The target is a bacterial protein containing a DUF3768 domain, and the sequence shown may be just one domain of it. The binding site spans several strands, the loops around them and the helical end of the chain.

Target sequence: MHDENATQMAALNGQARRSFDGCRVVITQGIQALGEASISSVLSAVRQFDAFTCDNDPFGEQDFGQITHDGHSIFWKFDYYDLDFTMHSPDPSDPSVTARILTVMLAEEY

The starting design is a helical minibinder of 81 residues: MREAILKILQELEKKNRVVLLSFLSSIYRMFAREATEEQTERFYELWKKVINQEINVEELVDEMDEDLLELFFEFAKRLKR

The two are predicted to dock like this:
């Protein structure tokens, strides 16, 4: 179910994804193994991603996406923790209490 | 069912703990949307212990009641498809 909170989540996630500011970007071992040029291309594709649909983003939070790079299926995904990394964020729509993690990984790793 | 769930989680953990936690975060979101509040709270308390490294994936699976395991397994299958 979408609400005004989902719209705010999409704005926060989109801003963080496009800038890599306001989140911590984690690159998995599978992505690192692709090599520096591919990593750069993958991260650029993540920052430029705009292919959200009702089917792949049913809650409108823009927190997950799939891209293809050189035949590899790649996922990017946001997760939300409290600032101390002890539990899920108490309010993911509030950056002052949220540590936002953007993970870039091979789909096969997930 | 417990064994299948444990195998999924152990394979994720072998690859990367960050991936394991991201997978469990997705499971939590599915609980929050589709399970009762009581079931979601019970899963959330276990998930917090995994985040804090107070319990491991074997303990997580052992501590889930049958109703949580059925939901977890269904949600996990959807994520893996």
């Amino acid at each position: 179910m979408h609400d005004e909170n989902a719209t705010q989540m999409a704005a926060l996630n989109g801003q963080a994804r496009r800038s890599f500011d306001g989140c911590r970007v984690v690159i998995t071992q599978g992505i690192q193994a692709l090599g520096e040029a591919s990593i750069s291309s993958v991260l650029s594709a993540v920052r430029q991603f705009d292919a959200f649909t009702c089917d792949n983003d049913p809650f409108g939070e823009q927190d997950f996406g799939q891209i293809t790079h050189d035949g590899h299926s790649i996922f990017w995904k946001f997760d939300y923790y409290d600032l101390d990394f002890t539990m899920h964020s108490p309010d993911p729509s509030d950056p002052s209490v949220t540590a936002r993690i953007l993970t870039v990984m091979l789909a096969e790793e997930y | 069912m417990r064994e299948a769930i444990l195998k999924i989680l152990q394979e994720l953990e072998k690859k990367n703990r960050v991936v394991l936690l991201s997978f469990l975060s997705s499971i939590y979101r599915m609980f929050a949307r589709e399970a009762t509040e009581e079931q979601t709270e019970r899963f959330y308390e276990l998930w917090k212990k995994v985040i804090n490294q107070e319990i491991n994936v074997e303990e997580l699976v052992d501590e889930m009641d049958e109703d949580l395991l059925e939901l977890f397994f269904e949600f996990a299958k959807r994520l893996k498809r």

Everything said here about structures and binding comes from computation, not measurement. Each variant makes one or two swaps in the binder and is compared with the incumbent, the best design up to that point.

K15L+S26R changes two polar contacts. Binder K15, in helix 1, hydrogen-bonds to the backbone of target E108 and rests against E109, while binder S26, in helix 2, hydrogen-bonds to target K77 and Y110. The pair is predicted to be highly detrimental to binding. No reliable pose emerges. Leucine has no side-chain donor, and arginine brings positive charge near target K77, so either could be responsible.

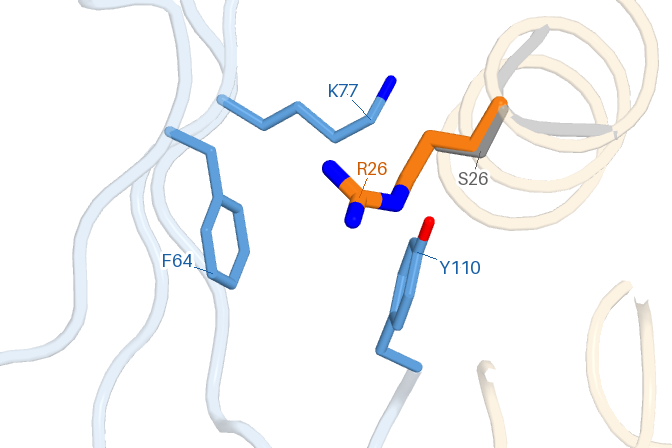
S26R overlaid on the incumbent's pose near target F64, K77 and Y110, with the old side chain gray, the new one orange and target residues blue. The close-ups each come from a single predicted structure, whose polar contacts are dashed; the description keeps to bonds found in a majority of the models.

K80V replaces a helix 5 lysine that hydrogen-bonds to the backbone of target Y110. This is expected to hinder binding severely. The binder cannot be placed with confidence, perhaps because valine lacks the reach and charge to engage the end of the target chain.

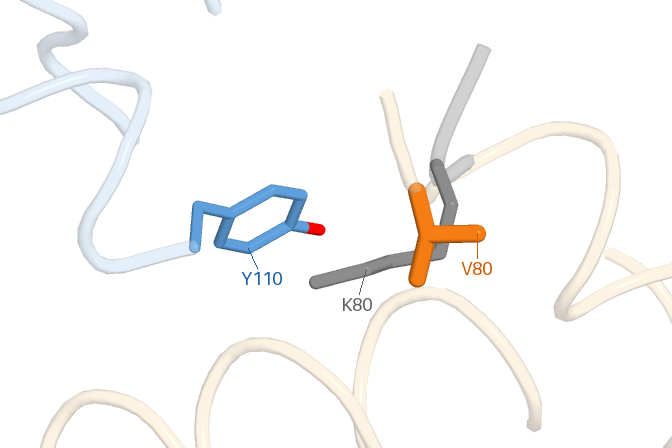
K80V overlaid on the incumbent's pose beside target Y110.

S26M alters only the serine that bonds to target K77 and Y110. The modelled binder grips far less firmly than the incumbent. Its position is uncertain, but a plausible reading is that methionine, like arginine, is too long for a spot suited to a small hydroxyl.

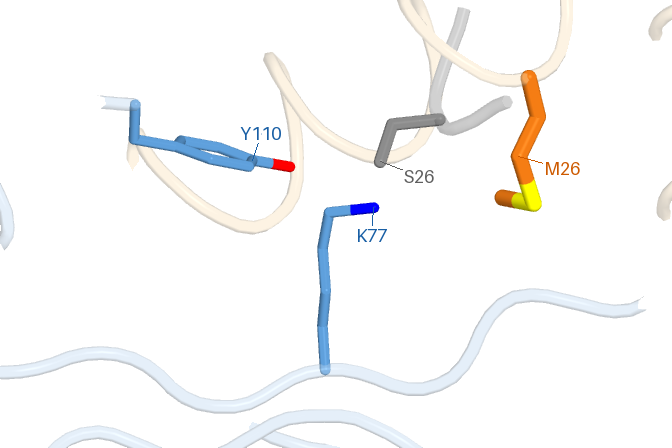
S26M with target K77 and Y110.

K15S+R33W shortens the lysine beside target E108 and E109 and replaces a helix 2 arginine lying against target F59. Predicted affinity falls sharply, and no dependable pose remains. Both swaps remove positive charge facing an acidic surface, a possible shared cause.

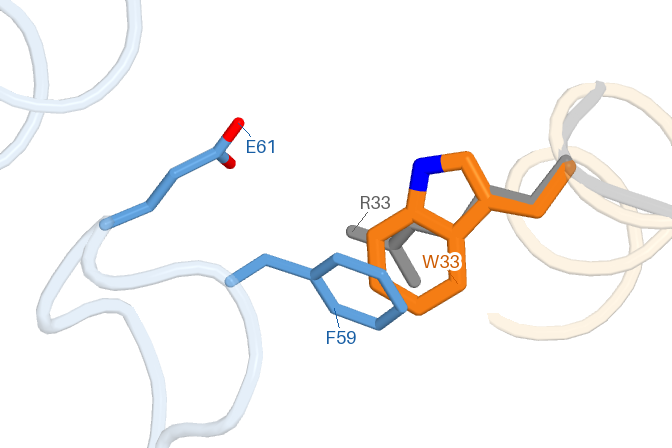
R33W overlaid on the incumbent's pose near target F59 and E61.

K15M+L79F again removes the lysine contacting target E108 and E109, and enlarges a helix 5 leucine that grazes target Y110. The change greatly decreases computed affinity, leaving the pose unresolved. Methionine keeps much of lysine's length without its charge, which may matter, though K15 has not been changed alone.

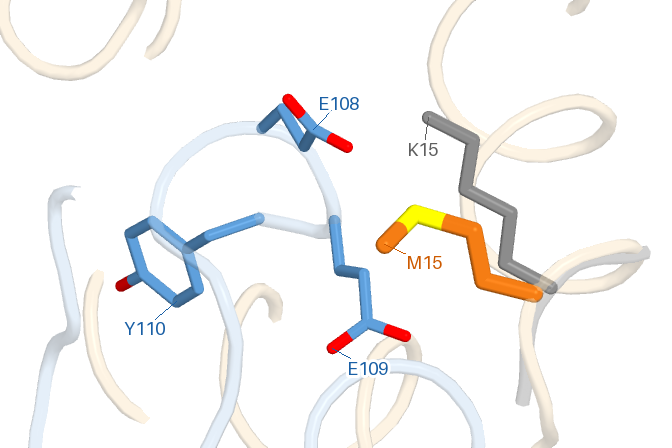
K15M overlaid on the incumbent's pose near target E108, E109 and Y110.

I51Q puts an amide in place of a helix 3 isoleucine nestled against target Y81, T86 and M87. The result is predicted to be a much looser binder. With no trustworthy pose, we can only infer that this largely nonpolar patch prefers a compact hydrophobic partner.

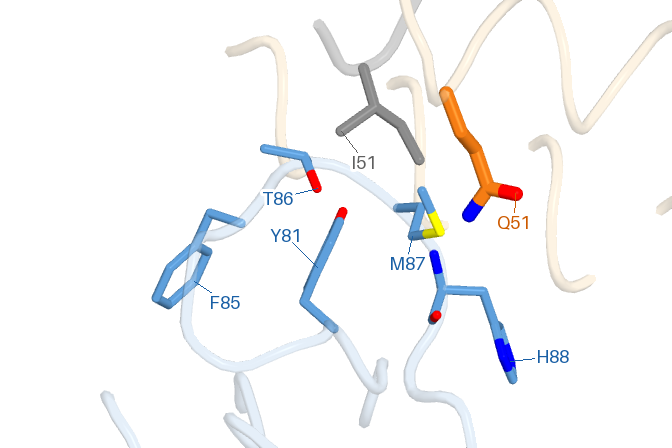
I51Q among target Y81, T86 and M87.

S26R+Y44H changes the serine bonded to target K77 and Y110, along with a helix 3 tyrosine touching target H88. The predicted effect is strongly detrimental, and no convincing complex forms. Losing S26 was already costly by itself, so this says little about histidine at position 44.

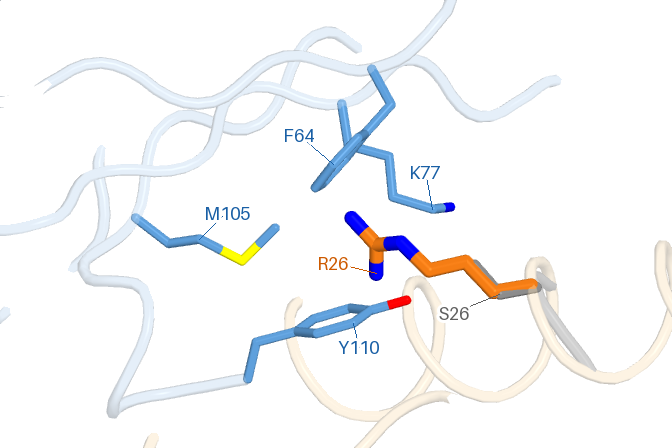
S26R overlaid on the incumbent's pose near target K77, M105 and Y110.

K14E reverses the charge of a helix 1 residue with no steady target contact. It is predicted to help binding, and this variant becomes the incumbent. The glutamate makes no steady contact either, so the interface does not explain the gain.

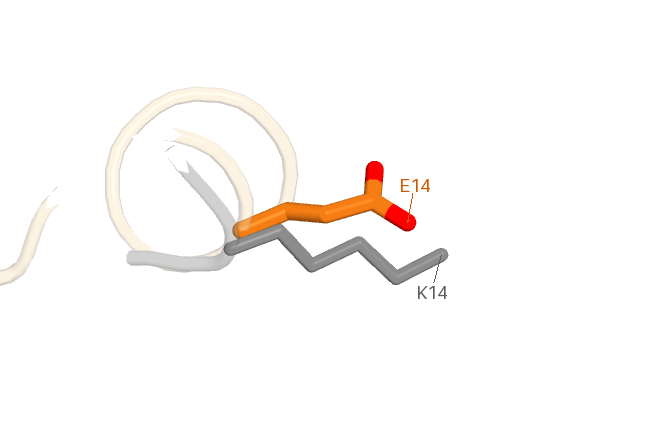
K14E, with no target residue close enough to draw.

S25F+Y44F replaces a helix 2 serine that hydrogen-bonds to target D79 and removes the hydroxyl from the tyrosine against target H88. This binder is expected to grip less firmly than the incumbent. F25 lies against target D79, Y80, Y81 and H88, and F44 keeps its H88 contact. The extra packing may not repay the lost hydrogen bond, although the two swaps cannot be separated.

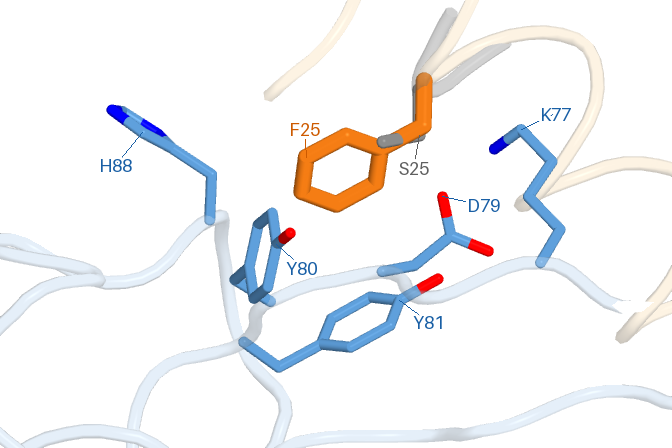
S25F with target D79, Y80, Y81 and H88.

K80Q offers a neutral amide where lysine bonds to the backbone of target Y110. It lowers predicted affinity. Q80 holds no steady target contact. Together with the valine result, this suggests that the position needs lysine's length, its charge or both.

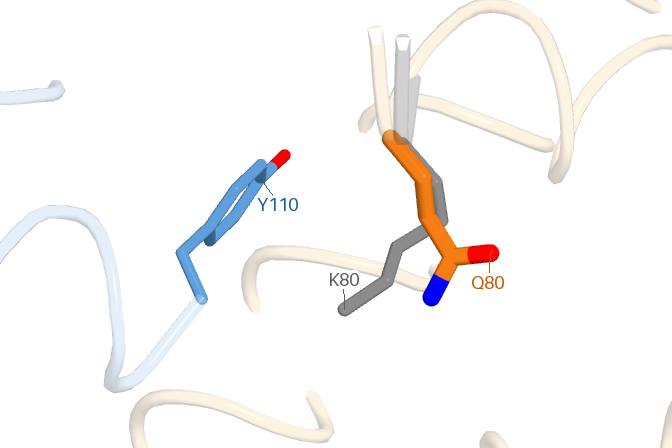
K80Q beside target Y110.

I51R+N52Q changes neighbors in helix 3: the isoleucine against target Y81, T86 and M87, and an asparagine that touches T86 and bonds to its backbone. Modelled affinity decreases steeply, with no credible pose. Arginine in the hydrophobic patch is the likelier culprit, given the earlier result with I51Q.

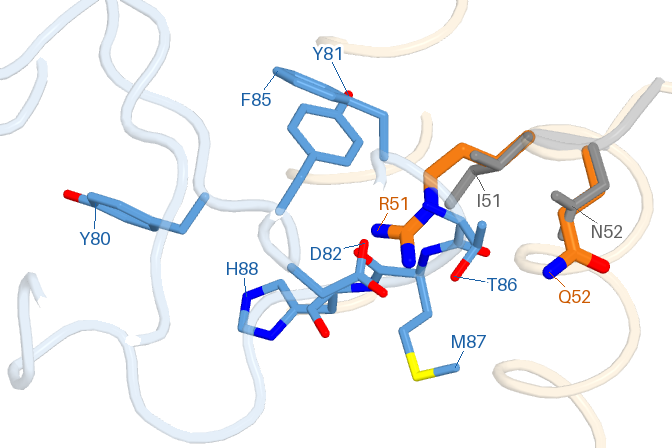
I51R+N52Q overlaid on the incumbent's pose near target Y81, T86 and M87.

S22I+I51M replaces a helix 2 serine that hydrogen-bonds to target K77 and D79, plus the isoleucine against target Y81, T86 and M87. The prediction is a far looser binder than the incumbent, and its placement is unreliable. Isoleucine cannot make the serine's side-chain bonds, and methionine may fit the patch poorly despite being hydrophobic.

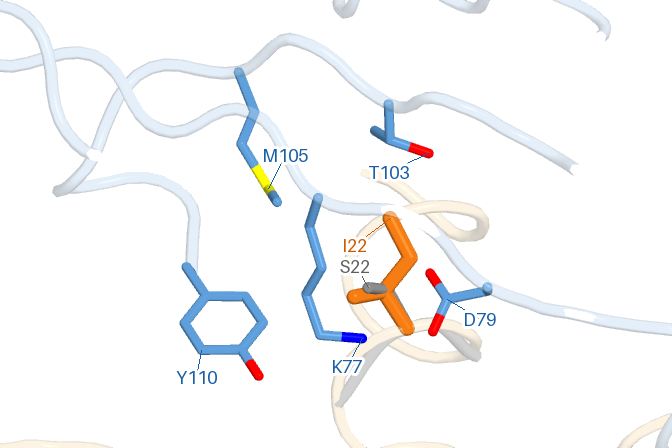
S22I overlaid on the incumbent's pose near target K77 and D79.

N16R+L21K adds two positive charges, at a loop asparagine that brushes target T28 and Q29 and at a helix 2 leucine that skims target Y81. The pair is computed to be very detrimental to binding. No clear pose results, and such slight original contacts do not explain so large a loss.

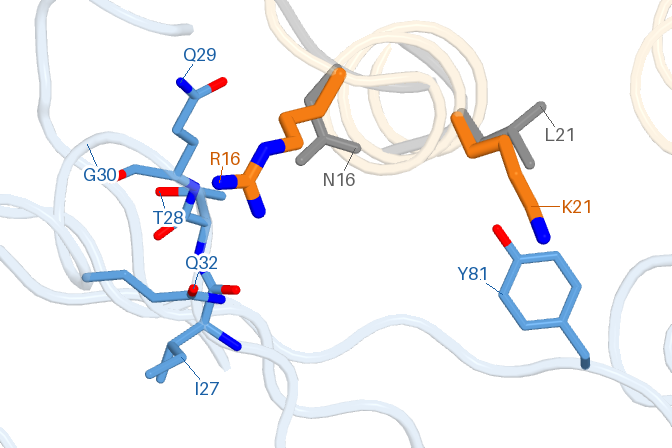
N16R+L21K overlaid on the incumbent's pose near target T28, Q29 and Y81.

Y44K+N52Q replaces the tyrosine against target H88 and lengthens the asparagine bonded to the backbone of target T86. The pair is predicted to help binding and joins K14E in the new incumbent. Q52 preserves the T86 contacts, while K44 only grazes target M87. Elsewhere, binder R29 gains contact with target Y80 and H88 but loses its salt bridge to D63. Binder V19 reaches target E109, and binder W47 leaves H88. This rearrangement may underlie the gain, but neither swap can take sole credit.

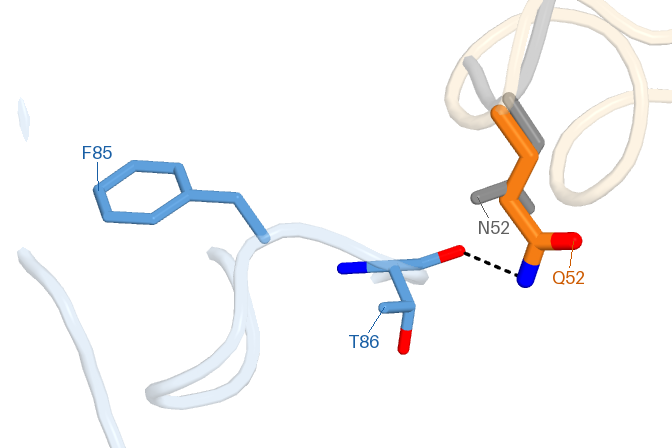
N52Q with target F85 and T86.

R29T+I51Y shortens the helix 2 arginine that forms a salt bridge with target E61 and lies against Y80 and H88, and enlarges the isoleucine against target Y81, T86 and M87. The modelled grip is much less firm than the incumbent's. T29 has no steady contact, Y51 keeps target Y81 and T86 but misses M87, and binder Q52 loses its backbone bond to T86. Binder W47 returns to target H88, apparently too little to offset damage at both positions.

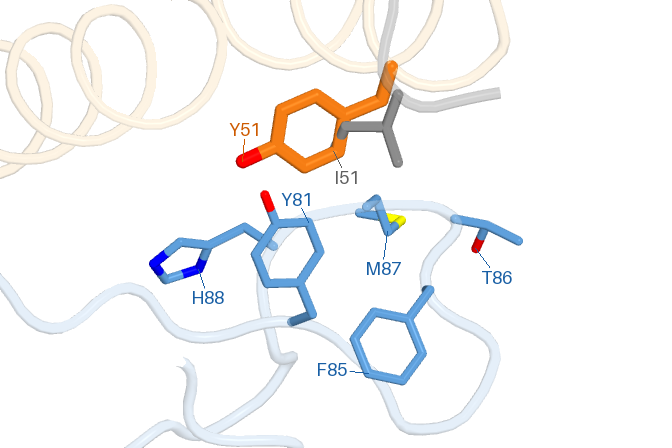
I51Y among target Y81, T86 and M87.

L12W+I51T enlarges a helix 1 leucine resting on target Y110 and shrinks the isoleucine against target Y81, T86 and M87. The pair lowers expected affinity. W12 keeps Y110 and adds a hydrogen bond to the backbone of target E109, but T51 retains only T86. Binder Q52 loses its bond to T86 and binder V19 leaves target M105, though some new contacts appear elsewhere. Threonine probably underfills the patch, but tryptophan may share the blame.

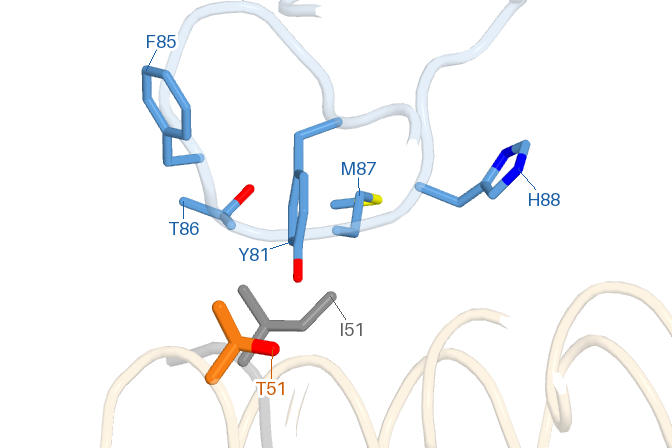
I51T among target Y81, T86 and M87.

S22D+K48R changes the serine bonded to target K77 and D79, and a helix 3 lysine lying against target M87. Predicted affinity decreases greatly, and the binder finds no secure pose. Aspartate might suit K77, but it would also face the like-charged D79. As with isoleucine here, losing the small hydroxyl is a plausible cause that remains unisolated.

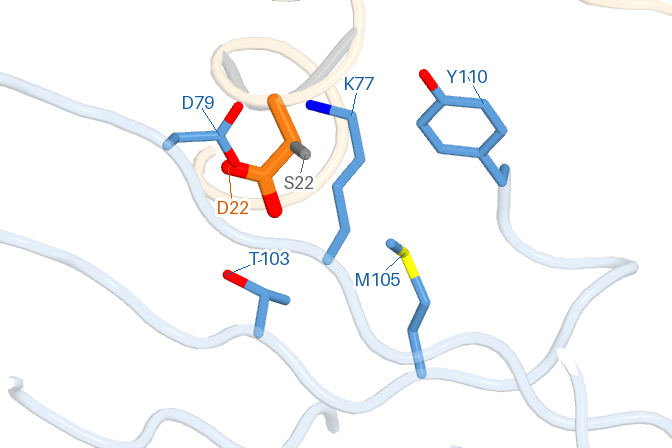
S22D overlaid on the incumbent's pose near target K77 and D79.

V18K+F23Y alters two nonpolar residues in helix 2, which rest against target V26 and Y110 respectively. The resulting binder is predicted to be much looser than the incumbent, with no well-defined pose. Placing lysine against a valine seems the harsher change, though tyrosine's added hydroxyl could also be hard to accommodate.

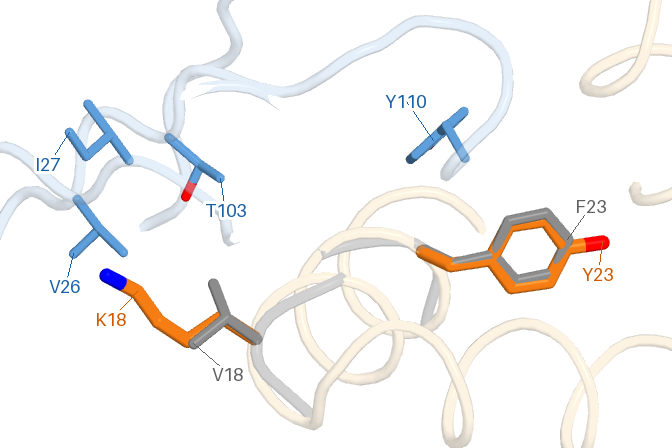
V18K+F23Y overlaid on the incumbent's pose near target V26, T103 and Y110.

N16D+R42E makes two positions acidic: the loop asparagine that brushes target T28 and Q29, and a helix 3 arginine without steady target contact. The pair is predicted to benefit binding and is carried forward. D16 settles against target T28 and hydrogen-bonds to the backbone of Q29, while E42 still makes no steady contact. Binder K15 gains a backbone hydrogen bond to target Q29, and binder V19 reaches T28. A better-seated loop is a likely explanation, though R42E may contribute indirectly.

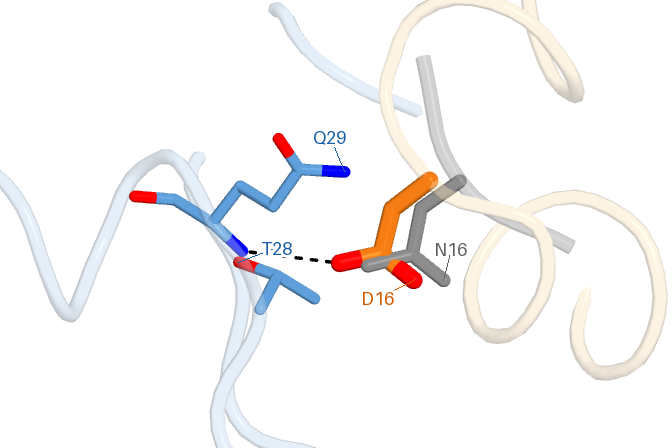
N16D with target T28 and Q29.

That variant is the best design overall, carrying K14E+N16D+R42E+Y44K+N52Q. It has a confidently modelled interface and is predicted to bind far better than the start.

Final sequence: MREAILKILQELEEKDRVVLLSFLSSIYRMFAREATEEQTEEFKELWKKVIQQEINVEELVDEMDEDLLELFFEFAKRLKR

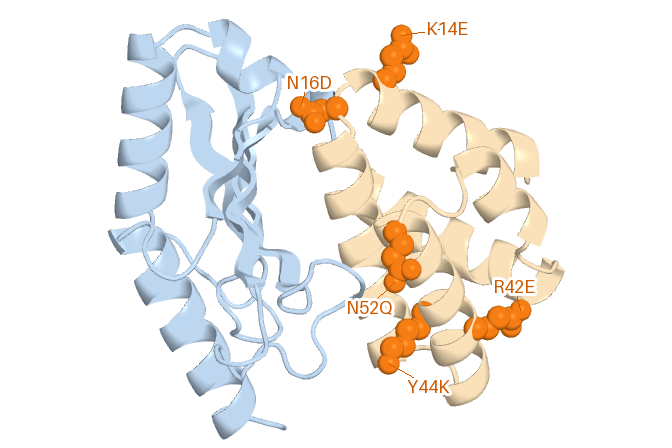
The final complex, with the target pale blue, the binder pale orange and side chains that differ from the start shown as orange spheres.

The predictions favor a binder that meets target K77, D79 and Y110 with small hydroxyl side chains at positions 22, 25 and 26. Around these, binder L12, V18, V19 and F23 provide nonpolar cover for target V26, M105 and Y110. Isoleucine is preferred at binder position 51, against target Y81, T86 and M87, with an amide at 52 bonding to the T86 backbone. Long, positive side chains appear to suit the edges: binder K80 at target Y110, K15 at target E109, and R29 and R33 at target E61. Aspartate at binder position 16 fits beside target T28 and Q29.

The models argue against enlarging the three serines, replacing I51, or stripping the charge from those contacting lysines and arginines. The single-swap evidence is at binder positions 26, 51 and 80, while the other warnings rest on paired swaps. Predicted gains come instead from the rim and from residues off the interface, with the central contacts kept in place.